Target, a bacterial MmcQ/YjbR family DNA-binding protein: MAKAKRHTPRKTKAKRGVNYARVQEIARELPGVEDSTSYGTPALKVRGTLLARLKEDGETLVLKTTFTDRELLLGAAPDVFYLTDHYLKYPWILVRLPQIDESFLRELMAEAWQLSAPASLVKEREKG

Starting minibinder: QWSKIGIKRLKKRFLLLLKYFKKKGGGDTSPAEVKKLEELFRKVLRRQFREDDKDKKKKKKKQ

In silico complex, binder last:
Amino acid sequence: MAKAKRHTPRKTKAKRGVNYARVQEIARELPGVEDSTSYGTPALKVRGTLLARLKEDGETLVLKTTFTDRELLLGAAPDVFYLTDHYLKYPWILVRLPQIDESFLRELMAEAWQLSAPASLVKEREKG
Amino acid sequence: QWSKIGIKRLKKRFLLLLKYFKKKGGGDTSPAEVKKLEELFRKVLRRQFREDDKDKKKKKKKQ
Repeated sequence: MAKAKRHTPRKTKAKRGVNYARVQEIARELPGVEDSTSYGTPALKVRGTLLARLKEDGETLVLKTTFTDRELLLGAAPDVFYLTDHYLKYPWILVRLPQIDESFLRELMAEAWQLSAPASLVKEREKG
Repeated sequence: QWSKIGIKRLKKRFLLLLKYFKKKGGGDTSPAEVKKLEELFRKVLRRQFREDDKDKKKKKKKQ
């Protein structure tokens, strides 16, 4: 698994955005999440269920959501979120990683995990 | 009847989006942005309430 993992890159400008390496770090905090591939690009799965994938551009994350949350995010923050016809009937949203704040992404990732993880694993995490 | 969990989730989303607008607006959220956000959430809330009512009627018809 070839990850561009550098522990101290020059952090000069990108205070507002994240890259996929940071997405992976956030995802590792969630129980049962594994790195994988989907359609030839990096992906994240929980117990075999797709939670997120990186688009071919290397900067857009396809993230599991609900249709209601998607409507809110698209309506409020179109600079960050968008949708293509390909995903219209499926509960996914496209996230422009350079435009999203890390704490915002962290919240959305936790919810994507909750939507994708088996109920037993969700209940286990709620205990503690 | 709306669950307390559904209300908490909407509050979290509202606060997250306010934080997003605050960052884009240089430290504070304009009244116009707040109004647009409230209108968006009101629309979604009304739709969710109607869908809950339809689901209840569907279950009663099936029973």

The target site combined a nonpolar patch (L72, L73, A76, V80, F104) with acidic residues around it (D69, E71, D79, D101, E107, E111). The binder's first helix laid L16, L17, Y20 and F21 on the patch, while R9 and R13 paired with target D69, and K23 with target D101. Its second helix brought L40, F41 and V44 against target L72, and R47 to target E71. All structures and effects here came from comparing computed models, with nothing measured.

The first candidate, L10M, L16R and F41D, scored far below the starting design, which served as the baseline. It had no reliable pose from which to read contacts. Binder L16 had rested on target F104 and E107, and F41 on target L72, so putting charges at both nonpolar contacts was a plausible cause. L10 had only grazed L72.

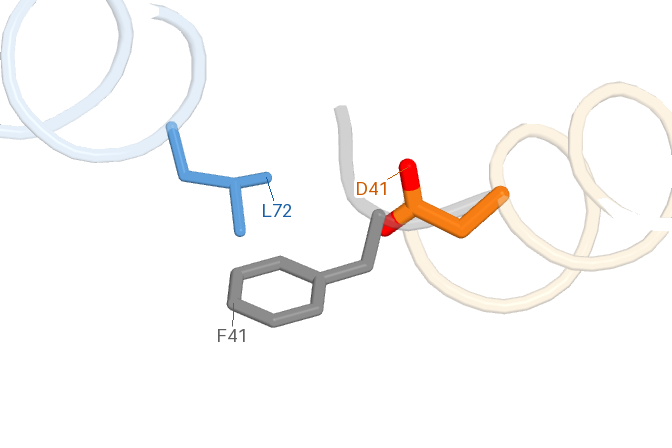
F41D beside target L72, with the variant laid onto the earlier pose, the old side chain gray, the new one orange and the target blue. Dashes in these pictures mark polar contacts in a single prediction; the text goes by what most predictions agree on, which may be fewer bonds.

With L16W, L40N and F41V, the modelled interaction got weaker, and the binder's placement was uncertain. Asparagine put a polar amide where leucine had covered target L72, G75 and A76. Tryptophan added bulk near target F104 and valine shortened the reach toward L72, so any of the three could have contributed.

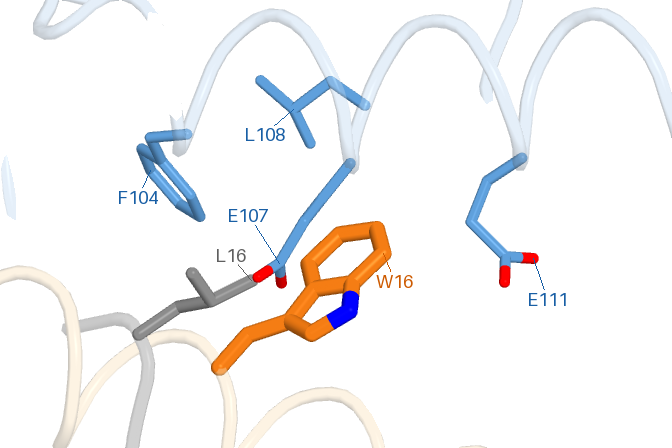
L16W with target F104, E107, L108 and E111.

L16I, L40I and V44F also came out behind in the prediction, without a dependable pose. The isoleucines kept leucine's size and greasiness. Phenylalanine was a bigger change and may have crowded target T68, E71 and L72, where the small valine had sat.

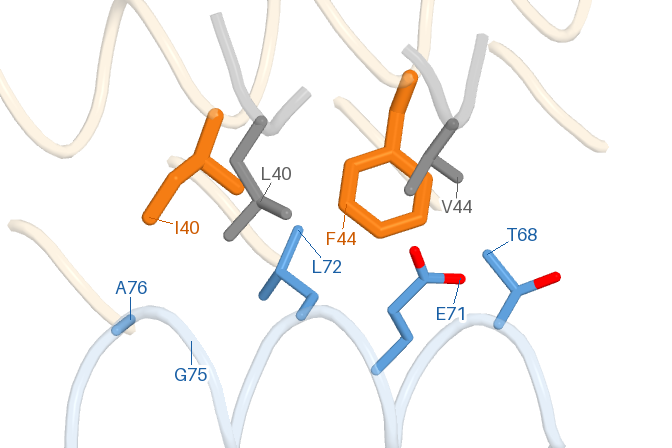
V44F and L40I with target T68, E71, L72, G75 and A76.

Predicted affinity decreased sharply with Y20H, K23H and L40Y, and no convincing complex emerged. Binder Y20 had lain on target A77, V80 and F104 and hydrogen-bonded to D79. Histidine offered less nonpolar surface there and, being mostly uncharged, was a poor substitute for K23 opposite target D101. Tyrosine at 40 also needed more room than leucine.

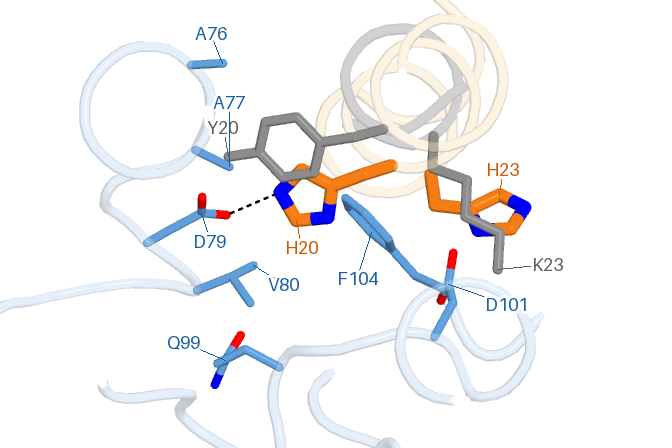
Y20H and K23H with nearby target residues including D79, V80, D101 and F104.

The combination of K23M, L40A and F41L was predicted to be harmful. The model could not place it with confidence, but methionine could not have kept the salt bridge to target D101, and the other replacements trimmed side chains that had covered target L72.

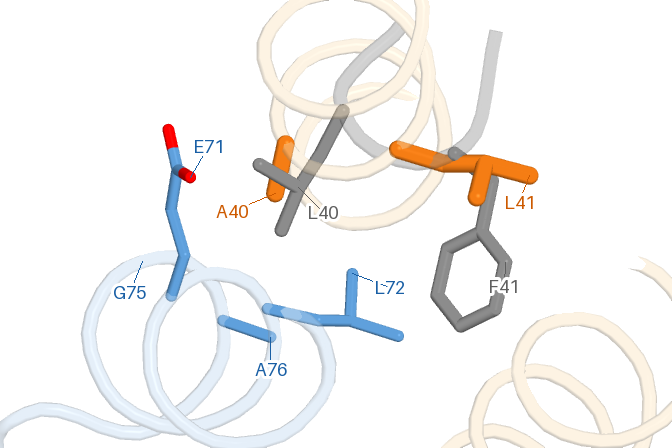
L40A and F41L with target E71, L72, G75 and A76.

R13T, L40I and Q48E together scored far above the baseline. Arginine 13 had formed a salt bridge with target D69, whereas threonine hydrogen-bonded to it and also packed against L73 and L72. A short side chain with both a hydroxyl and a methyl seemed to suit this border between polar and greasy surface. Binder I40 kept target L72 and G75 but lost A76, and E48 settled against T68, which glutamine had only brushed.

Elsewhere, binder R9 gave up its salt bridge to target D69 and reached L115, L10 settled onto target T68 and L72, and V44 left L72. No single replacement could be credited, and all three entered the new baseline.

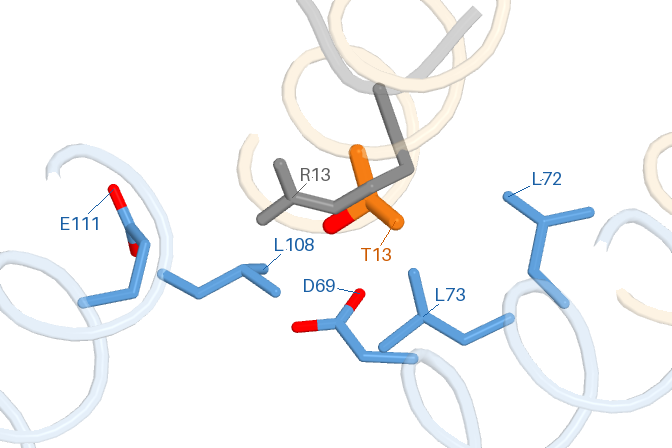
R13T with target D69, L72, L73, L108 and E111.

The modelled interaction became much weaker with K12F, K36H and R47K. Phenylalanine lay against target E107 and E111 but lost the salt bridge that K12 had made to E111, the likeliest cost. Binder H36 still hydrogen-bonded to the backbone of target G75, and K47 still paired with E71. New polar contacts, from binder R9 to target D69 and from E48 to target T68, did not compensate.

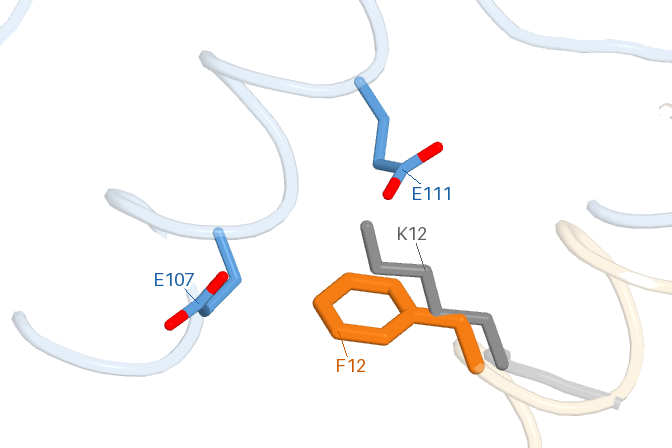
K12F with target E107 and E111.

K12R, L37V and F41N fell far behind in the prediction, leaving no trustworthy pose. Arginine preserved the charge facing target E111, so suspicion fell more on positions 37 and 41. Both had packed against target L72, and both became smaller, with 41 also turning polar.

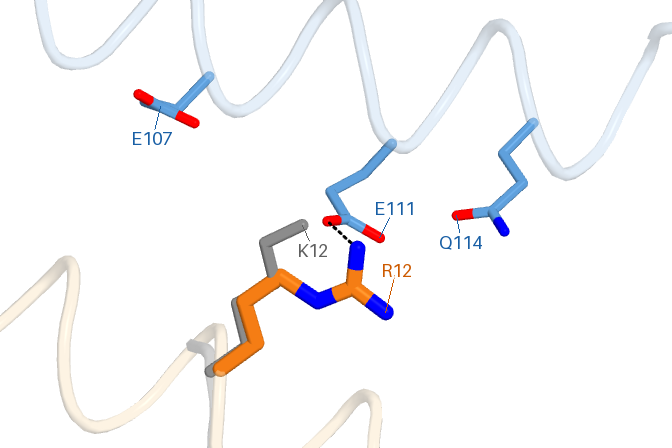
K12R with target E107, E111 and Q114.

For K36I, L37P and R47M, predicted affinity dropped steeply, and the binding mode was unresolved. Proline probably disturbed the second helix where it met target L72. The other new side chains could make neither the hydrogen bond to the target G75 backbone nor the salt bridge to E71.

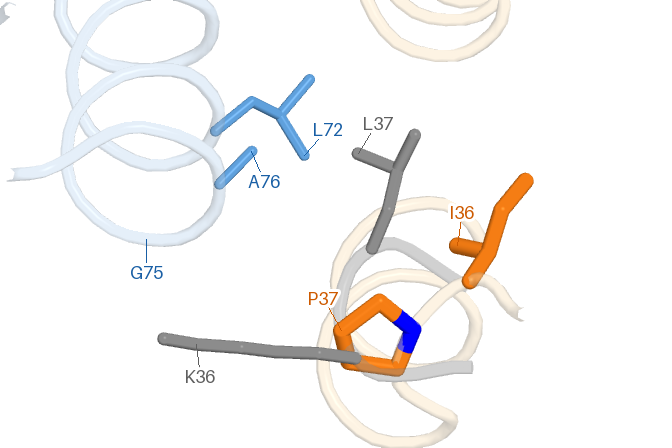
L37P and K36I with target L72, G75 and A76.

The candidate carrying F21G, K24N and R47H scored well below the baseline. Binder F21 had covered target A76 and K24 had paired with D79, but neither replacement held a lasting contact. H47 made a hydrogen bond to target E71 in place of a salt bridge. Binder Y20 also traded target V80 for S103, and K23 and K36 lost hydrogen bonds, suggesting a wider loosening.

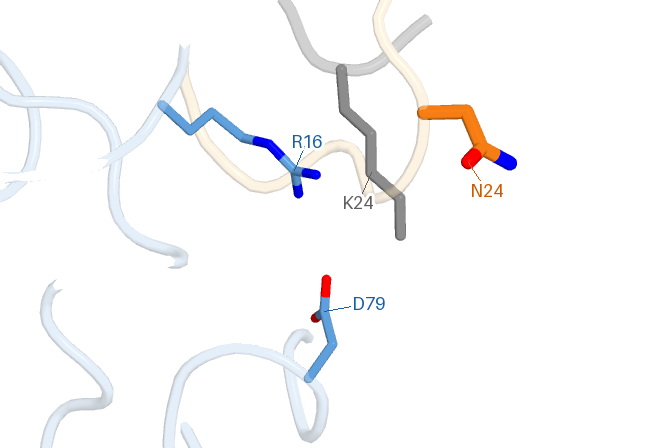
K24N with target R16 and D79.

R9Q, K24V and F41A were predicted to be very harmful. Glutamine hydrogen-bonded to target D69 and E111 but lacked arginine's salt bridge to E111 and its packing on L115. Valine gave up target D79, alanine hardly reached L72, and binder Y20 slipped off V80. Charge pairing and nonpolar cover were lost together, so their shares could not be separated.

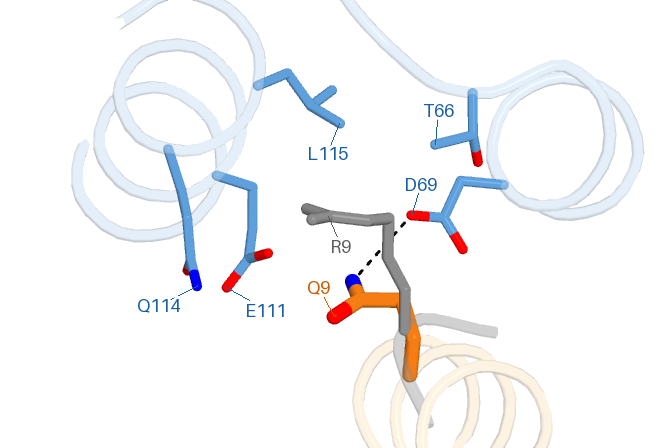
R9Q with target T66, D69, E111, Q114 and L115.

With K12E, F14L and F41E, the modelled interaction weakened greatly and no pose was reliable. Glutamate at 12 would be expected to repel its former partner, target E111, while glutamate at 41 brought charge to target L72. Binder F14 had made only a glancing contact with that leucine.

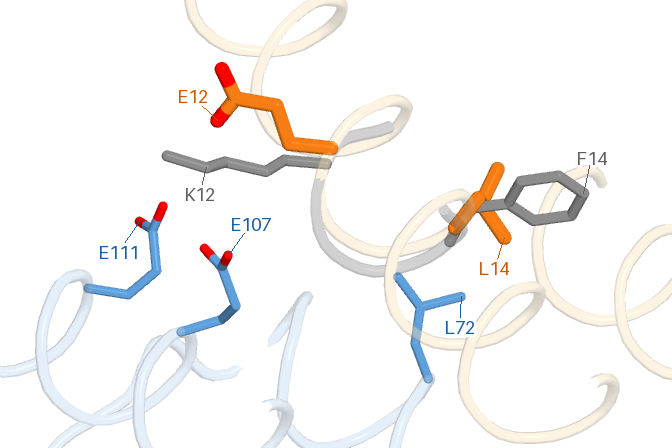
K12E and F14L with target L72, E107 and E111.

Y20F, K23R and F41Y came out ahead in the prediction. Without its hydroxyl, binder residue 20 lost the hydrogen bond to target D79 and left A77, but kept V80 and F104 and gained I100 and D101. The plain ring may have fitted that largely nonpolar spot better. R23 retained the salt bridge to target D101 and packed against S103, where lysine had hydrogen-bonded. Y41 stayed on target L72. The set gained even though binder K24 now lay near the like-charged target R16, and all three replacements joined the baseline.

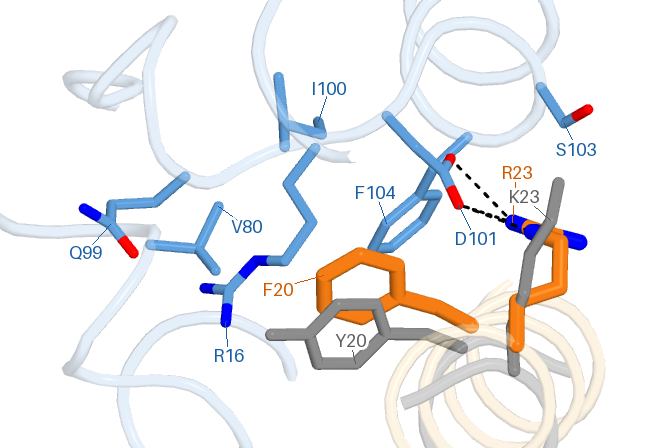
Y20F and K23R with nearby target residues including V80, I100, D101, S103 and F104.

Predicted affinity decreased heavily with L16P, F20M and L37Y, and the model found no firm placement. Proline likely distorted the first helix over target F104, and methionine removed the ring packed beside it. Tyrosine may have been too large for leucine's place on target L72 and A76.

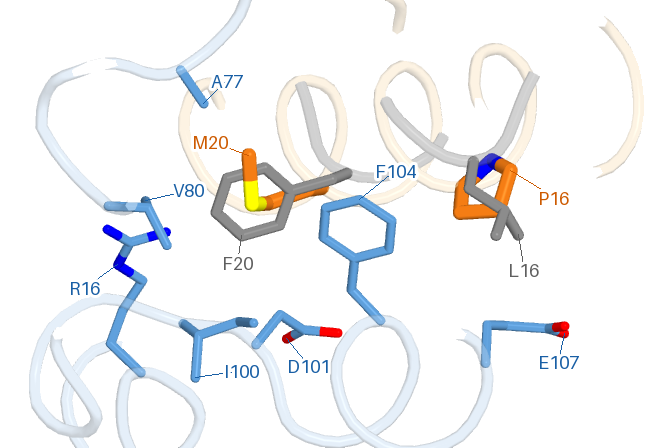
F20M and L16P with nearby target residues including V80, I100, F104 and E107.

K12H, F20G and E48Q scored far below the baseline. Glycine held none of the ring's contacts with target V80, I100, D101 and F104. Histidine touched target E111 without a salt bridge, and glutamine barely met T68. The pose shifted, breaking binder R23's salt bridge to target D101 and pulling L37 off A76, consistent with F20 having acted as an anchor.

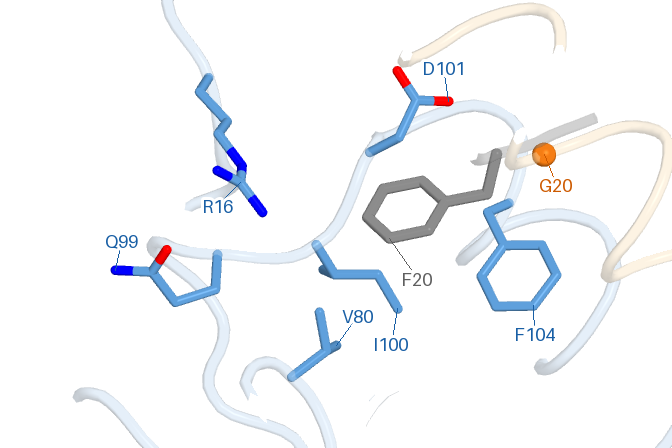
F20G with target R16, V80, Q99, I100, D101 and F104.

The modelled interaction got weaker with F14G, L16M and E48K. Methionine kept target F104 and E107 and added L108, and binder K19 gained a salt bridge to E107. However, K48 scarcely touched target T68, and binder L37 lost A76. Position 14 remained peripheral, though glycine may have destabilized its helix. The contacts alone did not settle the cause.

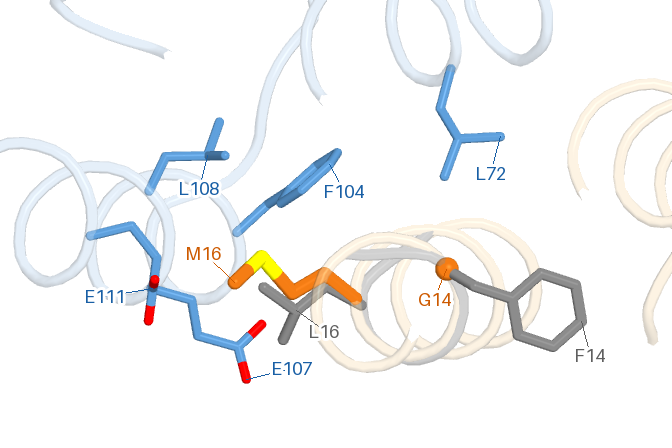
L16M and F14G with target L72, F104, E107, L108 and E111.

L10Y, F14Y and L16I were predicted to be harmless, scoring about level with the baseline, which was kept. Y10 covered target T68 and L72 as leucine had, Y14 still only skimmed L72, and I16 retained F104 and E107. Binder L17 lost target A76 at no evident net cost.

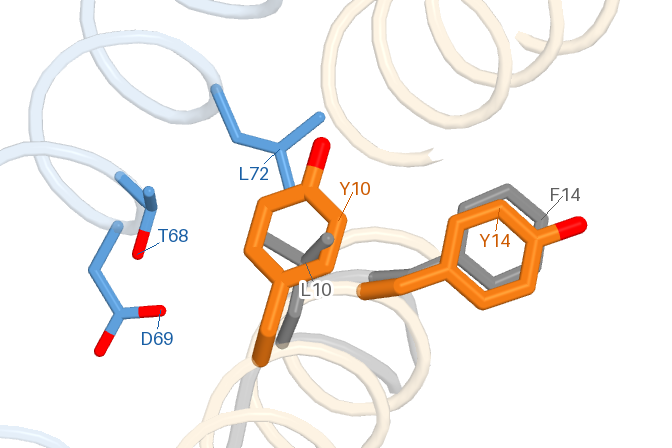
L10Y and F14Y with target T68, D69 and L72.

The best design therefore carried R13T, Y20F, K23R, L40I, F41Y and Q48E. It scored far above the start and had a confidently predicted interface.

Final minibinder: QWSKIGIKRLKKTFLLLLKFFKRKGGGDTSPAEVKKLEEIYRKVLRREFREDDKDKKKKKKKQ

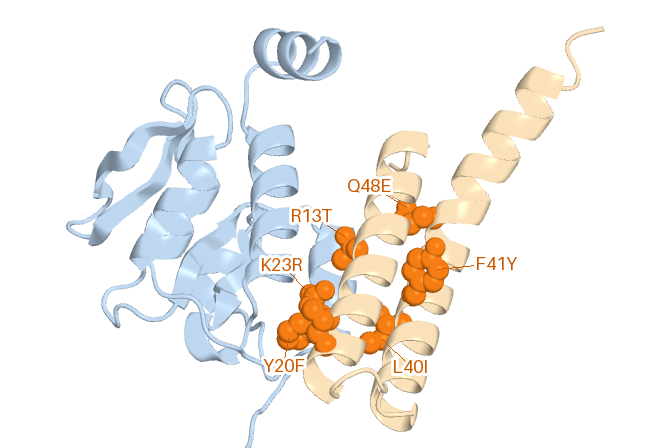
The final complex, with the target pale blue, the binder pale orange and side chains that differ from the start as orange spheres.

Since every candidate changed several residues, the preferences at individual positions remained inferences. The predictions favored nonpolar cover from the binder's first helix: leucine or isoleucine at 16 on target F104, L17 across the central patch, phenylalanine at 20 on V80, I100 and F104, and F21 on A76. Around target L72 they favored L37, leucine or isoleucine at 40 and an aromatic ring at 41, with a compact V44 alongside. Threonine at 13 suited the edge by target D69, and glutamate at 48 sat against T68. Positions 10 and 14 tolerated tyrosine.

Around the rim, the predictions favored positive binder residues facing target acids: R9 and K12 at E111, R23 at D101, K24 at D79 and R47 at E71. They argued against removing those charges, putting proline or glycine in the contacting helices, placing small or charged side chains at 41, and giving up the six-membered ring at 20.